The binder covers a largely helical surface of an Fe-S metabolism associated domain-containing protein from Chloroflexota. Acidic side chains line one side of this surface. Beside them lies a hydrophobic patch of leucine, methionine and proline, with an arginine near its far edge.

Target sequence: MTQLPERLQEIIDDFAALEGQEKLEYLMELSEQLPPLPEWLAARRDEMDMVHECMTTVFVHATRDDDGRLTFYLDVPPESPTVRGYASILQQGLEGVTLPELLAVPTEFYLGLGLQQVLSGQRLTGIGAILAHIKRVGAGA

The starting binder has 64 residues and three helices: RRRRSKRRARFREKRNSKEYRKYVLKLQQLINALPSGKLSPEEKEAVEKEYDRVAYEFAKFLSQ

Backbone model:
Amino acid sequence: MTQLPERLQEIIDDFAALEGQEKLEYLMELSEQLPPLPEWLAARRDEMDMVHECMTTVFVHATRDDDGRLTFYLDVPPESPTVRGYASILQQGLEGVTLPELLAVPTEFYLGLGLQQVLSGQRLTGIGAILAHIKRVGAGA
Amino acid sequence: RRRRSKRRARFREKRNSKEYRKYVLKLQQLINALPSGKLSPEEKEAVEKEYDRVAYEFAKFLSQ
């Protein structure tokens, strides 16, 4: 099994220690932590990558610094807090990764969060697609 | 794990409220209805939308 970025693994471990409604509570807390888009990007939302697989609107963007380390920007309506919480996990967990580290994250890593206890199968499939979009925008950054 | 401890303490009072129990029960009922095999695709979509609506209200309640 490929080693995950340290912060992402920490979040997975935190979820693994929780059960049922505790996972949902944490997901709601993480939803509140998703930073708003900076003004320069909010003005250019139509240039962001849209994740059409989700039932809700999800936009993704990435920037890369001089050392090749990535920062991700995700925009999810507050009215969709489960998707927004997952977006927050990715934003926090992938901050500062290089492209090889990003590409090494298994597409199915999110199953380790155990969100099937609190999300439908359709919603899990939708959020599973977000990482693929993140990998694409990261490669283009 | 200080973060988890603070989170648990903060939610402890809310977990005892009628509002908390109502949200959790409703969300659980919505999730449990989906795999029954009894819903049309349109009905499943409506349940998913209602789930988001209730989850949004729950998130607002938790952040009070």
């Amino acid at each position: 099994m490929t080693q995950l970025p340290e912060r992402l693994q920490e979040i997975i471990d935190d979820f693994a220690a929780l059960e049922g409604q505790e996972k949902l509570e944490y997901l709601m807390e993480l939803s509140e932590q998703l930073p708003p888009l900076p003004e320069w990007l909010a003005a250019r939302r139509d240039e962001m990558d849209m994740v059409h697989e989700c039932m809700t609107t999800v936009f993704v963007h990435a920037t890369r610094d001089d050392d090749g380390r990535l920062t991700f920007y995700l925009d999810v309506p507050p009215e969709s807090p489960t998707v927004r919480g997952y977006a927050s996990i990715l934003q926090q967990g992938l901050e500062g990764v290089t492209l090889p580290e990003l590409l090494a994250v298994p597409t199915e890593f999110y199953l380790g969060l155990g969100l099937q206890q609190v999300l439908s199968g359709q919603r899990l499939t939708g959020i599973g697609a977000i990482l693929a979009h993140i990998k694409r925008v990261g490669a283009g950054a | 794990r200080r973060r988890r401890s603070k989170r648990r303490a903060r939610f402890r009072e809310k977990r005892n409220s009628k509002e908390y129990r109502k949200y959790v029960l409703k969300l659980q009922q919505l999730i449990n209805a989906l795999p029954s095999g009894k819903l049309s695709p349109e009905e499943k979509e409506a349940v998913e939308k209602e789930y988001d609506r209730v989850a949004y209200e729950f998130a607002k309640f938790l952040s009070q």

All structures and effects on binding described here are computed, and none has been measured. Each trial makes substitutions in the best binder so far, called the reference, and is compared with it.

## Trial 1: I31V, A59I, L62I

Binder I31 rests against target V118, L119 and S120, A59 against M28 and P81, and L62 against E25 and M28. With all three replaced, predicted affinity falls. The variant cannot be placed reliably on the target, so its contacts offer no explanation.

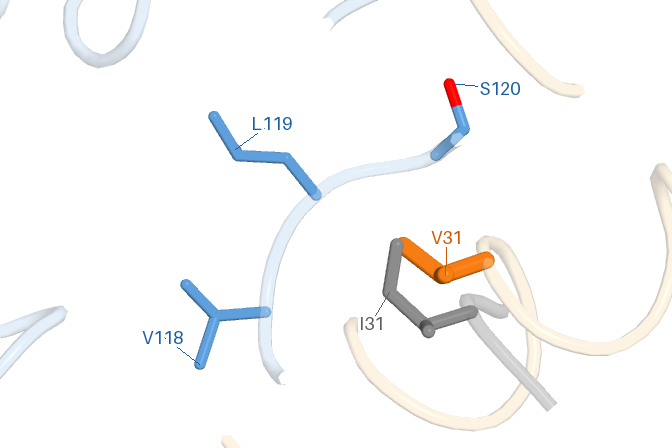
I31V beside target V118, L119 and S120, with the old side chain gray, the new one orange and target residues blue. Dashes in these pictures mark polar contacts in a single prediction; some don't hold up in repeat predictions, and the text doesn't count them.

## Trial 2: R7F, V24I, D52E, A55I

Binder R7 meets target Y26 and pairs with E29, V24 touches Q21, D52 pairs with R123, and A55 grazes M28 and P81. Predicted affinity rises sharply, and this variant becomes the reference.

F7 spreads over target L18, E22, E25 and Y26, while I55 reaches L24, M28, P81 and T82. I24 stays on Q21, and E52 adds packing to the R123 salt bridge. Greater burial of nonpolar surface probably helps, although no substitution can be credited alone.

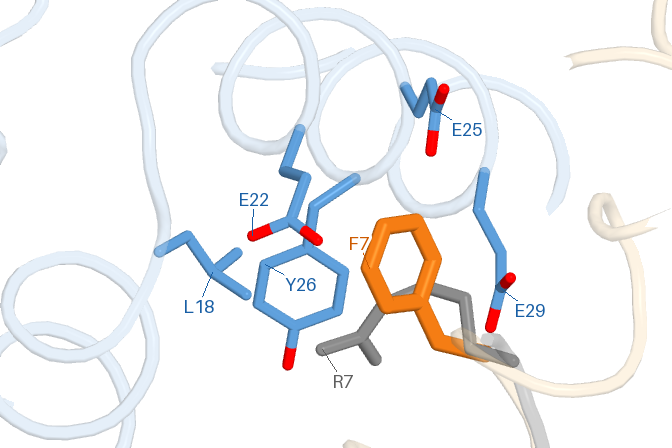
R7F with target L18, E22, E25, Y26 and E29.

## Trial 3: R1E, F7V, R10K, Y51V

Binder R1 pairs with target E10, and R10 with E29 and E32. F7 covers the patch around target Y26, while Y51 lies against L119 and hydrogen-bonds to the V118 backbone. Predicted affinity is lower. E1 loses its salt bridge, V7 loses E22, K10 retains only E29, and V51 has no lasting partner, suggesting that the shorter side chains lack reach.

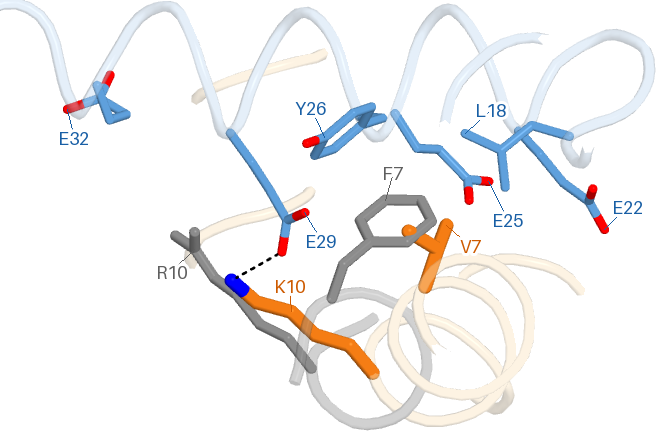
F7V and R10K with target E22, Y26, E29 and E32.

## Trial 4: Y51I

Only binder Y51, the partner of target V118 and L119, changes. Predicted affinity falls steeply. I51 makes no persistent contact, and binder I31 loses target L119 and S120. Isoleucine, shorter and without a side-chain hydrogen bond donor, seems unable to secure this edge.

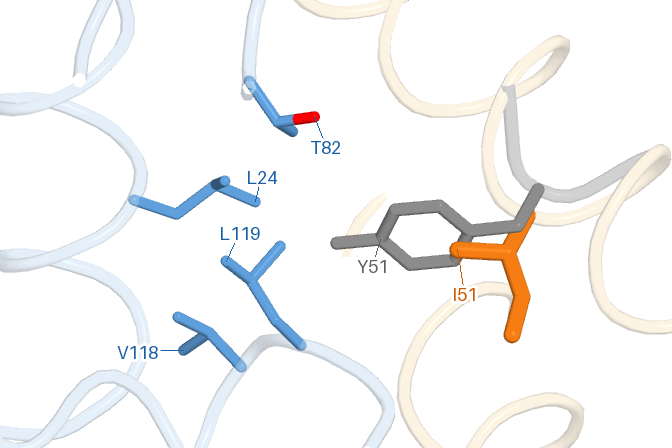
Y51I with target L24, T82, V118 and L119.

## Trial 5: R8L, F11W, L27D, Y51R

Binder R8 pairs with target E22, F11 rests on E25, L27 brushes L24, and Y51 engages V118 and L119. The variant has much lower predicted affinity. W11 gains a hydrogen bond to E25 and R51 keeps the one to V118, but position 8 loses its salt bridge and position 51 its packing. Those losses, or a carboxylate at binder position 27 near an acidic surface, may be responsible.

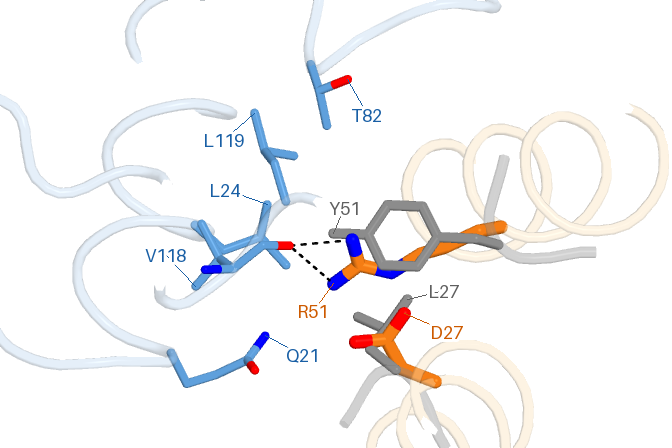
Y51R and L27D with target Q21, L24, V118 and L119.

## Trial 6: Y20R, L27E, Q28R, Y51H

Binder Y20 packs and hydrogen-bonds with target E25, L27 skims L24, Q28 has no regular partner, and Y51 meets V118 and L119. Predicted affinity falls far below the reference. R20 forms a salt bridge with E25, E27 lies against nonpolar L24, and H51 only grazes V118 and R123. Placing a charge against leucine may be costly, but the individual effects cannot be separated.

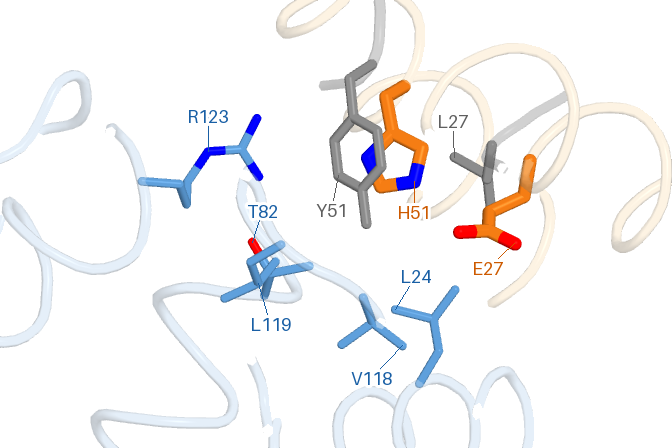
Y51H and L27E with target L24, V118, L119 and R123.

## Trial 7: Y51L, E52Y, Y56N, A59V

Along the binder's third helix, Y51 contacts target V118 and L119, E52 pairs with R123, Y56 covers P78 and E79, and A59 meets M28 and P81. Predicted affinity is much lower. No dependable model of the complex emerges, so blaming the removal of polar groups at positions 51 and 52 remains conjecture.

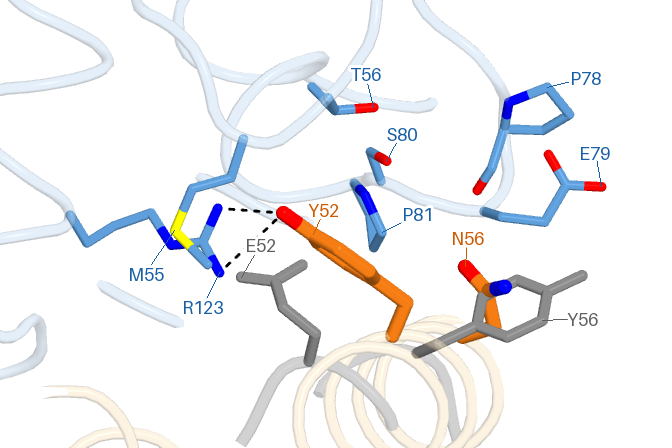
E52Y and Y56N with target P78, E79, P81 and R123.

## Trial 8: R3E, R4V, L27F, Y51Q

Binder R3 and L27 lightly touch target Y26 and L24 respectively, R4 pairs with D14, and Y51 holds V118 and L119. A large fall in predicted affinity follows. V4 packs against D14 and L18, and F27 against L24, but E3 merely skims D14 and Q51 turns to hydrogen-bond with R123. The added packing apparently cannot offset the lost tyrosine contacts and positive charge.

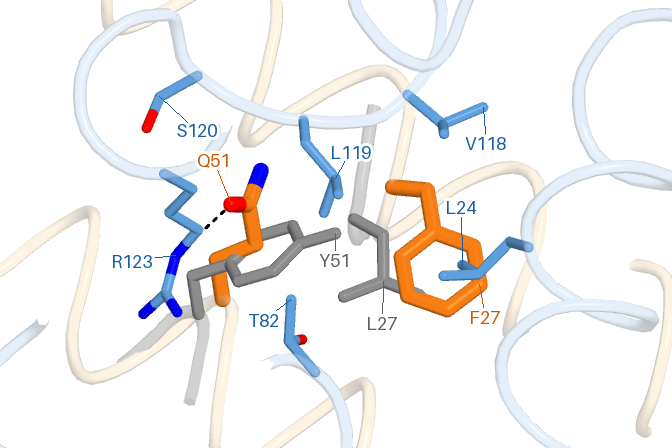
Y51Q and L27F with target L24, V118, L119 and R123.

## Trial 9: R3K, F7L, Y51H

Binder R3 scarcely reaches target Y26, F7 covers L18, E22, E25 and Y26, and Y51 contacts V118 and L119. Predicted affinity is higher, and all three substitutions enter the reference.

K3 lies along target D14, L18 and Y26 and pairs with E29. L7 keeps most of the phenylalanine's contacts, H51 preserves the V118 hydrogen bond, and binder R4 takes over E22 from R8. The smaller leucine may make room for the lysine. Histidine at 51, also present in trial 6, is evidently tolerated here, though its own contribution is unknown.

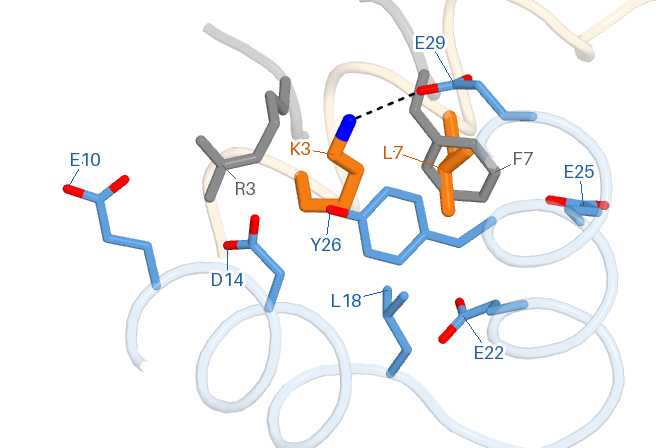
F7L and R3K with target D14, L18, Y26 and E29.

## Trial 10: R4Q, R15E, Y56L, A59G

Binder R4 engages target E22 and the A17 backbone, R15 pairs with E25, Y56 covers P78, E79 and P81, and A59 touches M28. Predicted affinity falls sharply. Q4 keeps only packing with A17, E15 sits near the like-charged E22, L56 retains only P81, and G59 hardly reaches M28. Poorer charge matching and thinner packing probably both contribute.

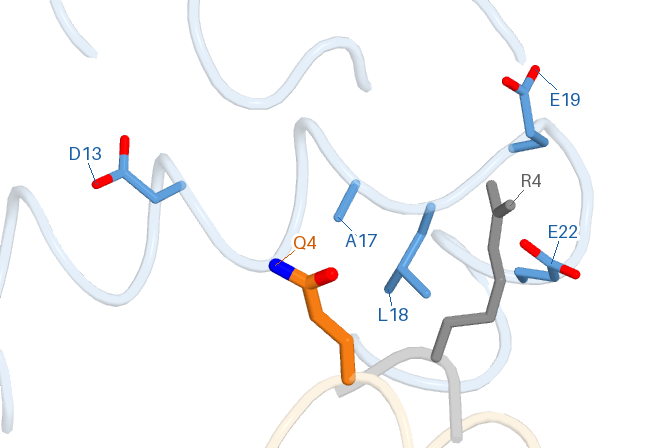
R4Q with target A17, L18 and E22.

## Trial 11: F11R

Binder F11 lies against target E25. With arginine in its place, predicted affinity is lower. R11 forms a salt bridge with E25, but binder K3 loses its packing with target D14, L18 and Y26. The ring may seat the first helix better than another charge pair does, even beside an acidic residue.

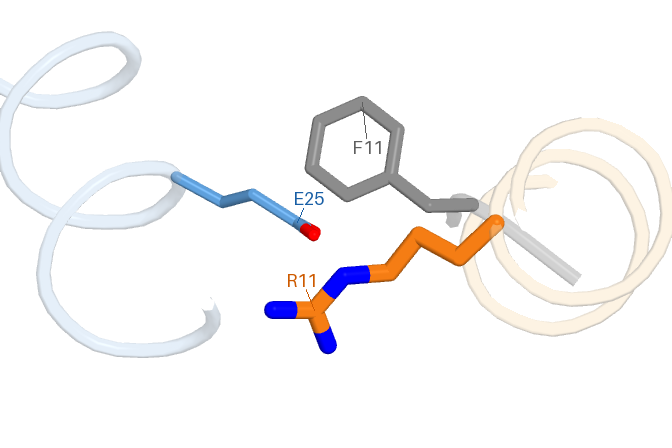
F11R with target E25.

## Trial 12: K3R

Binder K3 contacts target D14, L18 and Y26 and pairs with E29. Restoring arginine leaves predicted affinity essentially unchanged, and the reference keeps lysine. R3 retains the packing and moves the salt bridge to D14, suggesting that either long, basic side chain serves.

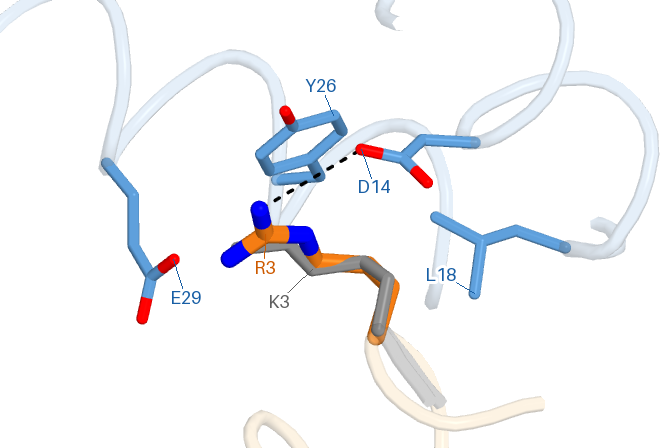
K3R with target D14, L18, Y26 and E29.

## Trial 13: L7M, R10L, L34F, E52Q

Binder L7 covers target L18, E25 and Y26, R10 pairs with E29 and E32, L34 brushes S120, and E52 bonds with T82 and R123. Predicted affinity is far lower. M7 and L10 disengage, and Q52 touches R123 without a salt bridge. Closer packing of F34 against S120 seems too little to repay losses on separate helices.

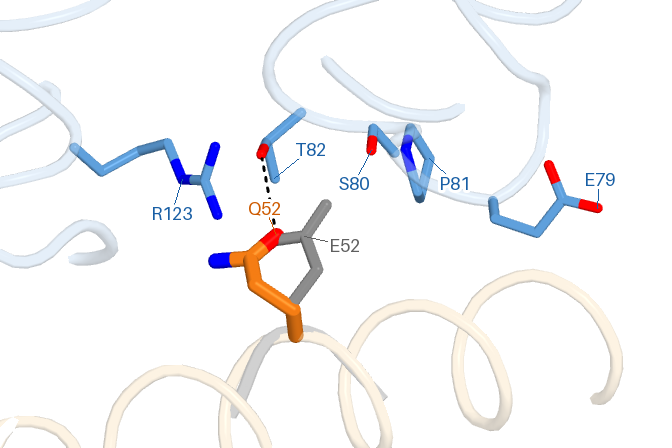
E52Q with target S80, P81, T82 and R123.

## Trial 14: K3M, L7Y, I31Q

Binder K3 and L7 share target L18 and Y26, with K3 also pairing with E29, while I31 covers V118 through S120. Predicted affinity falls. M3 keeps only D14 and Y7 only Y26, whereas Q31 retains V118 and hydrogen-bonds to the Q117 backbone. Reduced cover of target L18 and L119 is a plausible cause, as are lost salt bridges.

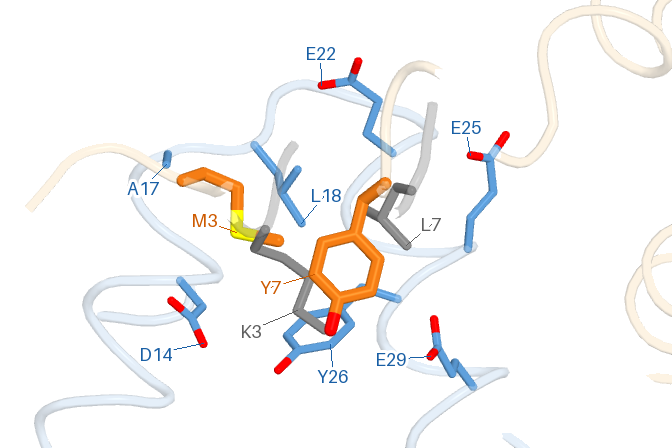
L7Y and K3M with target D14, L18, Y26 and E29.

## Trial 15: L7V, F58R, L62S

Binder L7 meets target L18, E25 and Y26, F58 rests on L24, and L62 on M28. The result is much lower predicted affinity. The binder's placement is uncertain, although charged and small polar side chains would be expected to suit the L24 and M28 patch poorly.

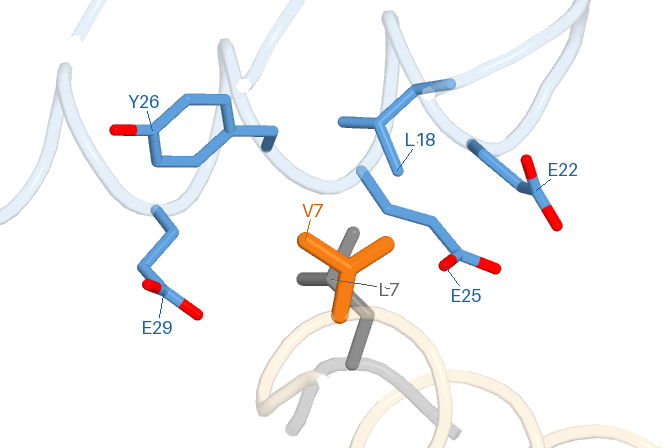
L7V, overlaid on the reference pose, with target L18, E25 and Y26.

## Trial 16: I55F

Binder I55 sits against target M28, P81 and T82. With phenylalanine there, predicted affinity rises, and the variant becomes the reference. F55 keeps M28 and P81 and extends to target L24 and L27, probably filling the hydrophobic patch more completely. Binder H51 gives up its hydrogen bond to target V118 and now bonds with R123.

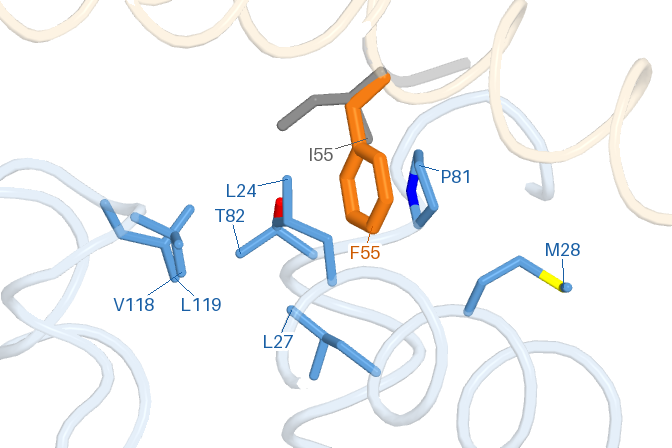
I55F with target L24, L27, M28 and P81.

## Trial 17: R10E

Binder R10 forms salt bridges with target E29 and E32. When its charge is reversed, predicted affinity falls steeply. E10 finds no stable partner, and binder K3 loses target L18, Y26 and E29. Repulsion from the acidic surface probably unsettles this stretch of helix.

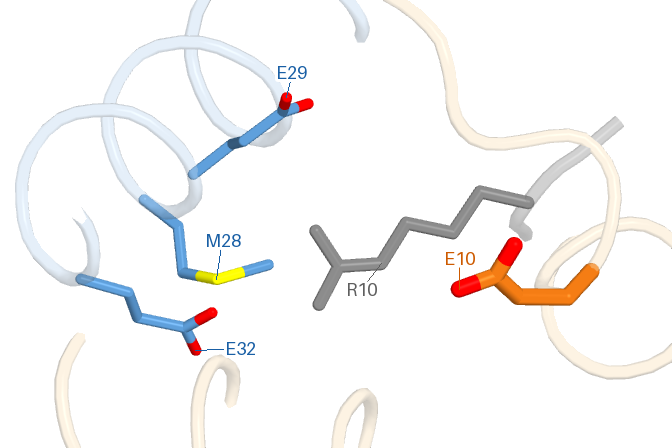
R10E with target M28, E29 and E32.

## Trial 18: R4E

Binder R4 pairs with target E22 and hydrogen-bonds to the A17 backbone. Glutamate here gives lower predicted affinity. E4 lies close to E22, likely turning attraction into repulsion, and its side chain cannot donate the hydrogen bond.

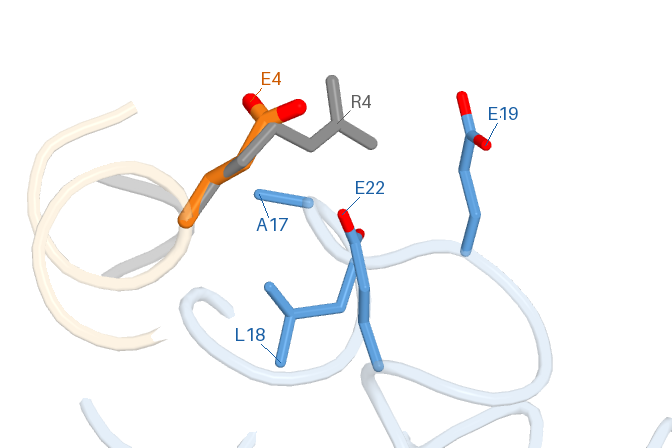
R4E with target A17, E19 and E22.

## Trial 19: R4F, H51Y, Y56K

Binder R4 engages target A17 and E22, H51 bonds with R123, and Y56 covers P78, E79 and P81. Predicted affinity is much lower. F4 packs against D14, A17 and L18, Y51 regains V118 and L119, and K56 keeps only P81. Because earlier references carry Y51, the losses at positions 4 and 56 are the likelier causes.

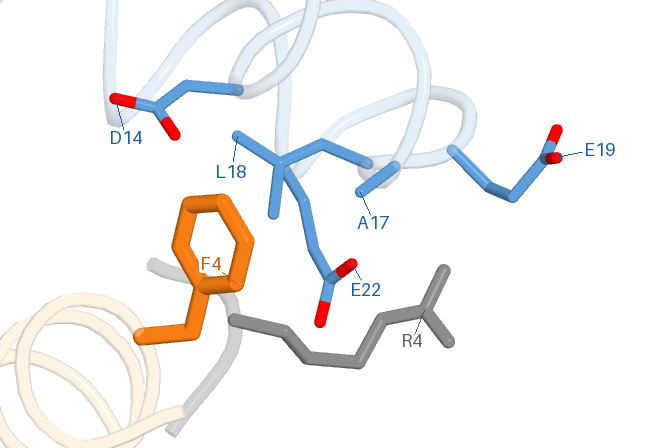
R4F with target D14, A17, L18 and E22.

## What the target favors

The best design is that of trial 16, with much higher predicted affinity than the start. Its net substitutions are R3K, R7L, V24I, Y51H, D52E and A55F.

Final sequence: RRKRSKLRARFREKRNSKEYRKYILKLQQLINALPSGKLSPEEKEAVEKEHERVFYEFAKFLSQ

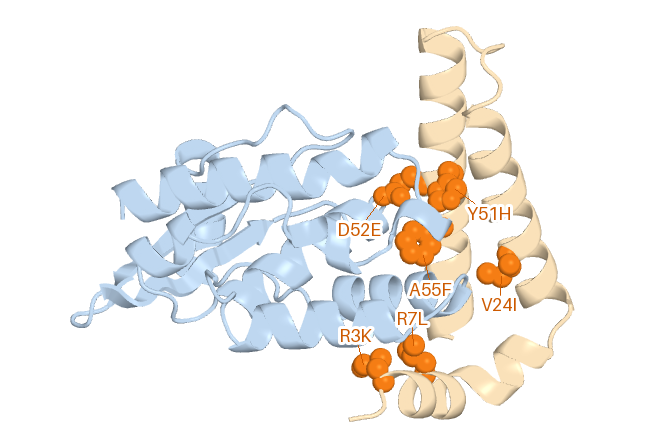
The final complex, with the target pale blue, the binder pale orange and side chains that differ from the start as orange spheres.

On the binder's first helix, the predictions favor positive charge interspersed with nonpolar packing. Arginines at 4 and 10 meet target E22, E29 and E32, and lysine or arginine suits position 3. Leucine or phenylalanine at 7 covers target L18 and Y26, while position 11 prefers phenylalanine to arginine.

On the third helix, they favor a large hydrophobic residue at 55, with phenylalanine the best tried, against target L24, L27, M28 and P81. The leading designs also have glutamate at 52 facing target R123, and a hydrogen-bonding ring, tyrosine or histidine, at 51. Binder Y20, I24, I31, Y56, F58, A59 and L62 supply the surrounding packing, though none is tested alone.

The predictions argue most directly against acidic residues at binder positions 4 and 10 and isoleucine at 51, and more tentatively against shrinking or charging the side chains that cover the target's hydrophobic patch.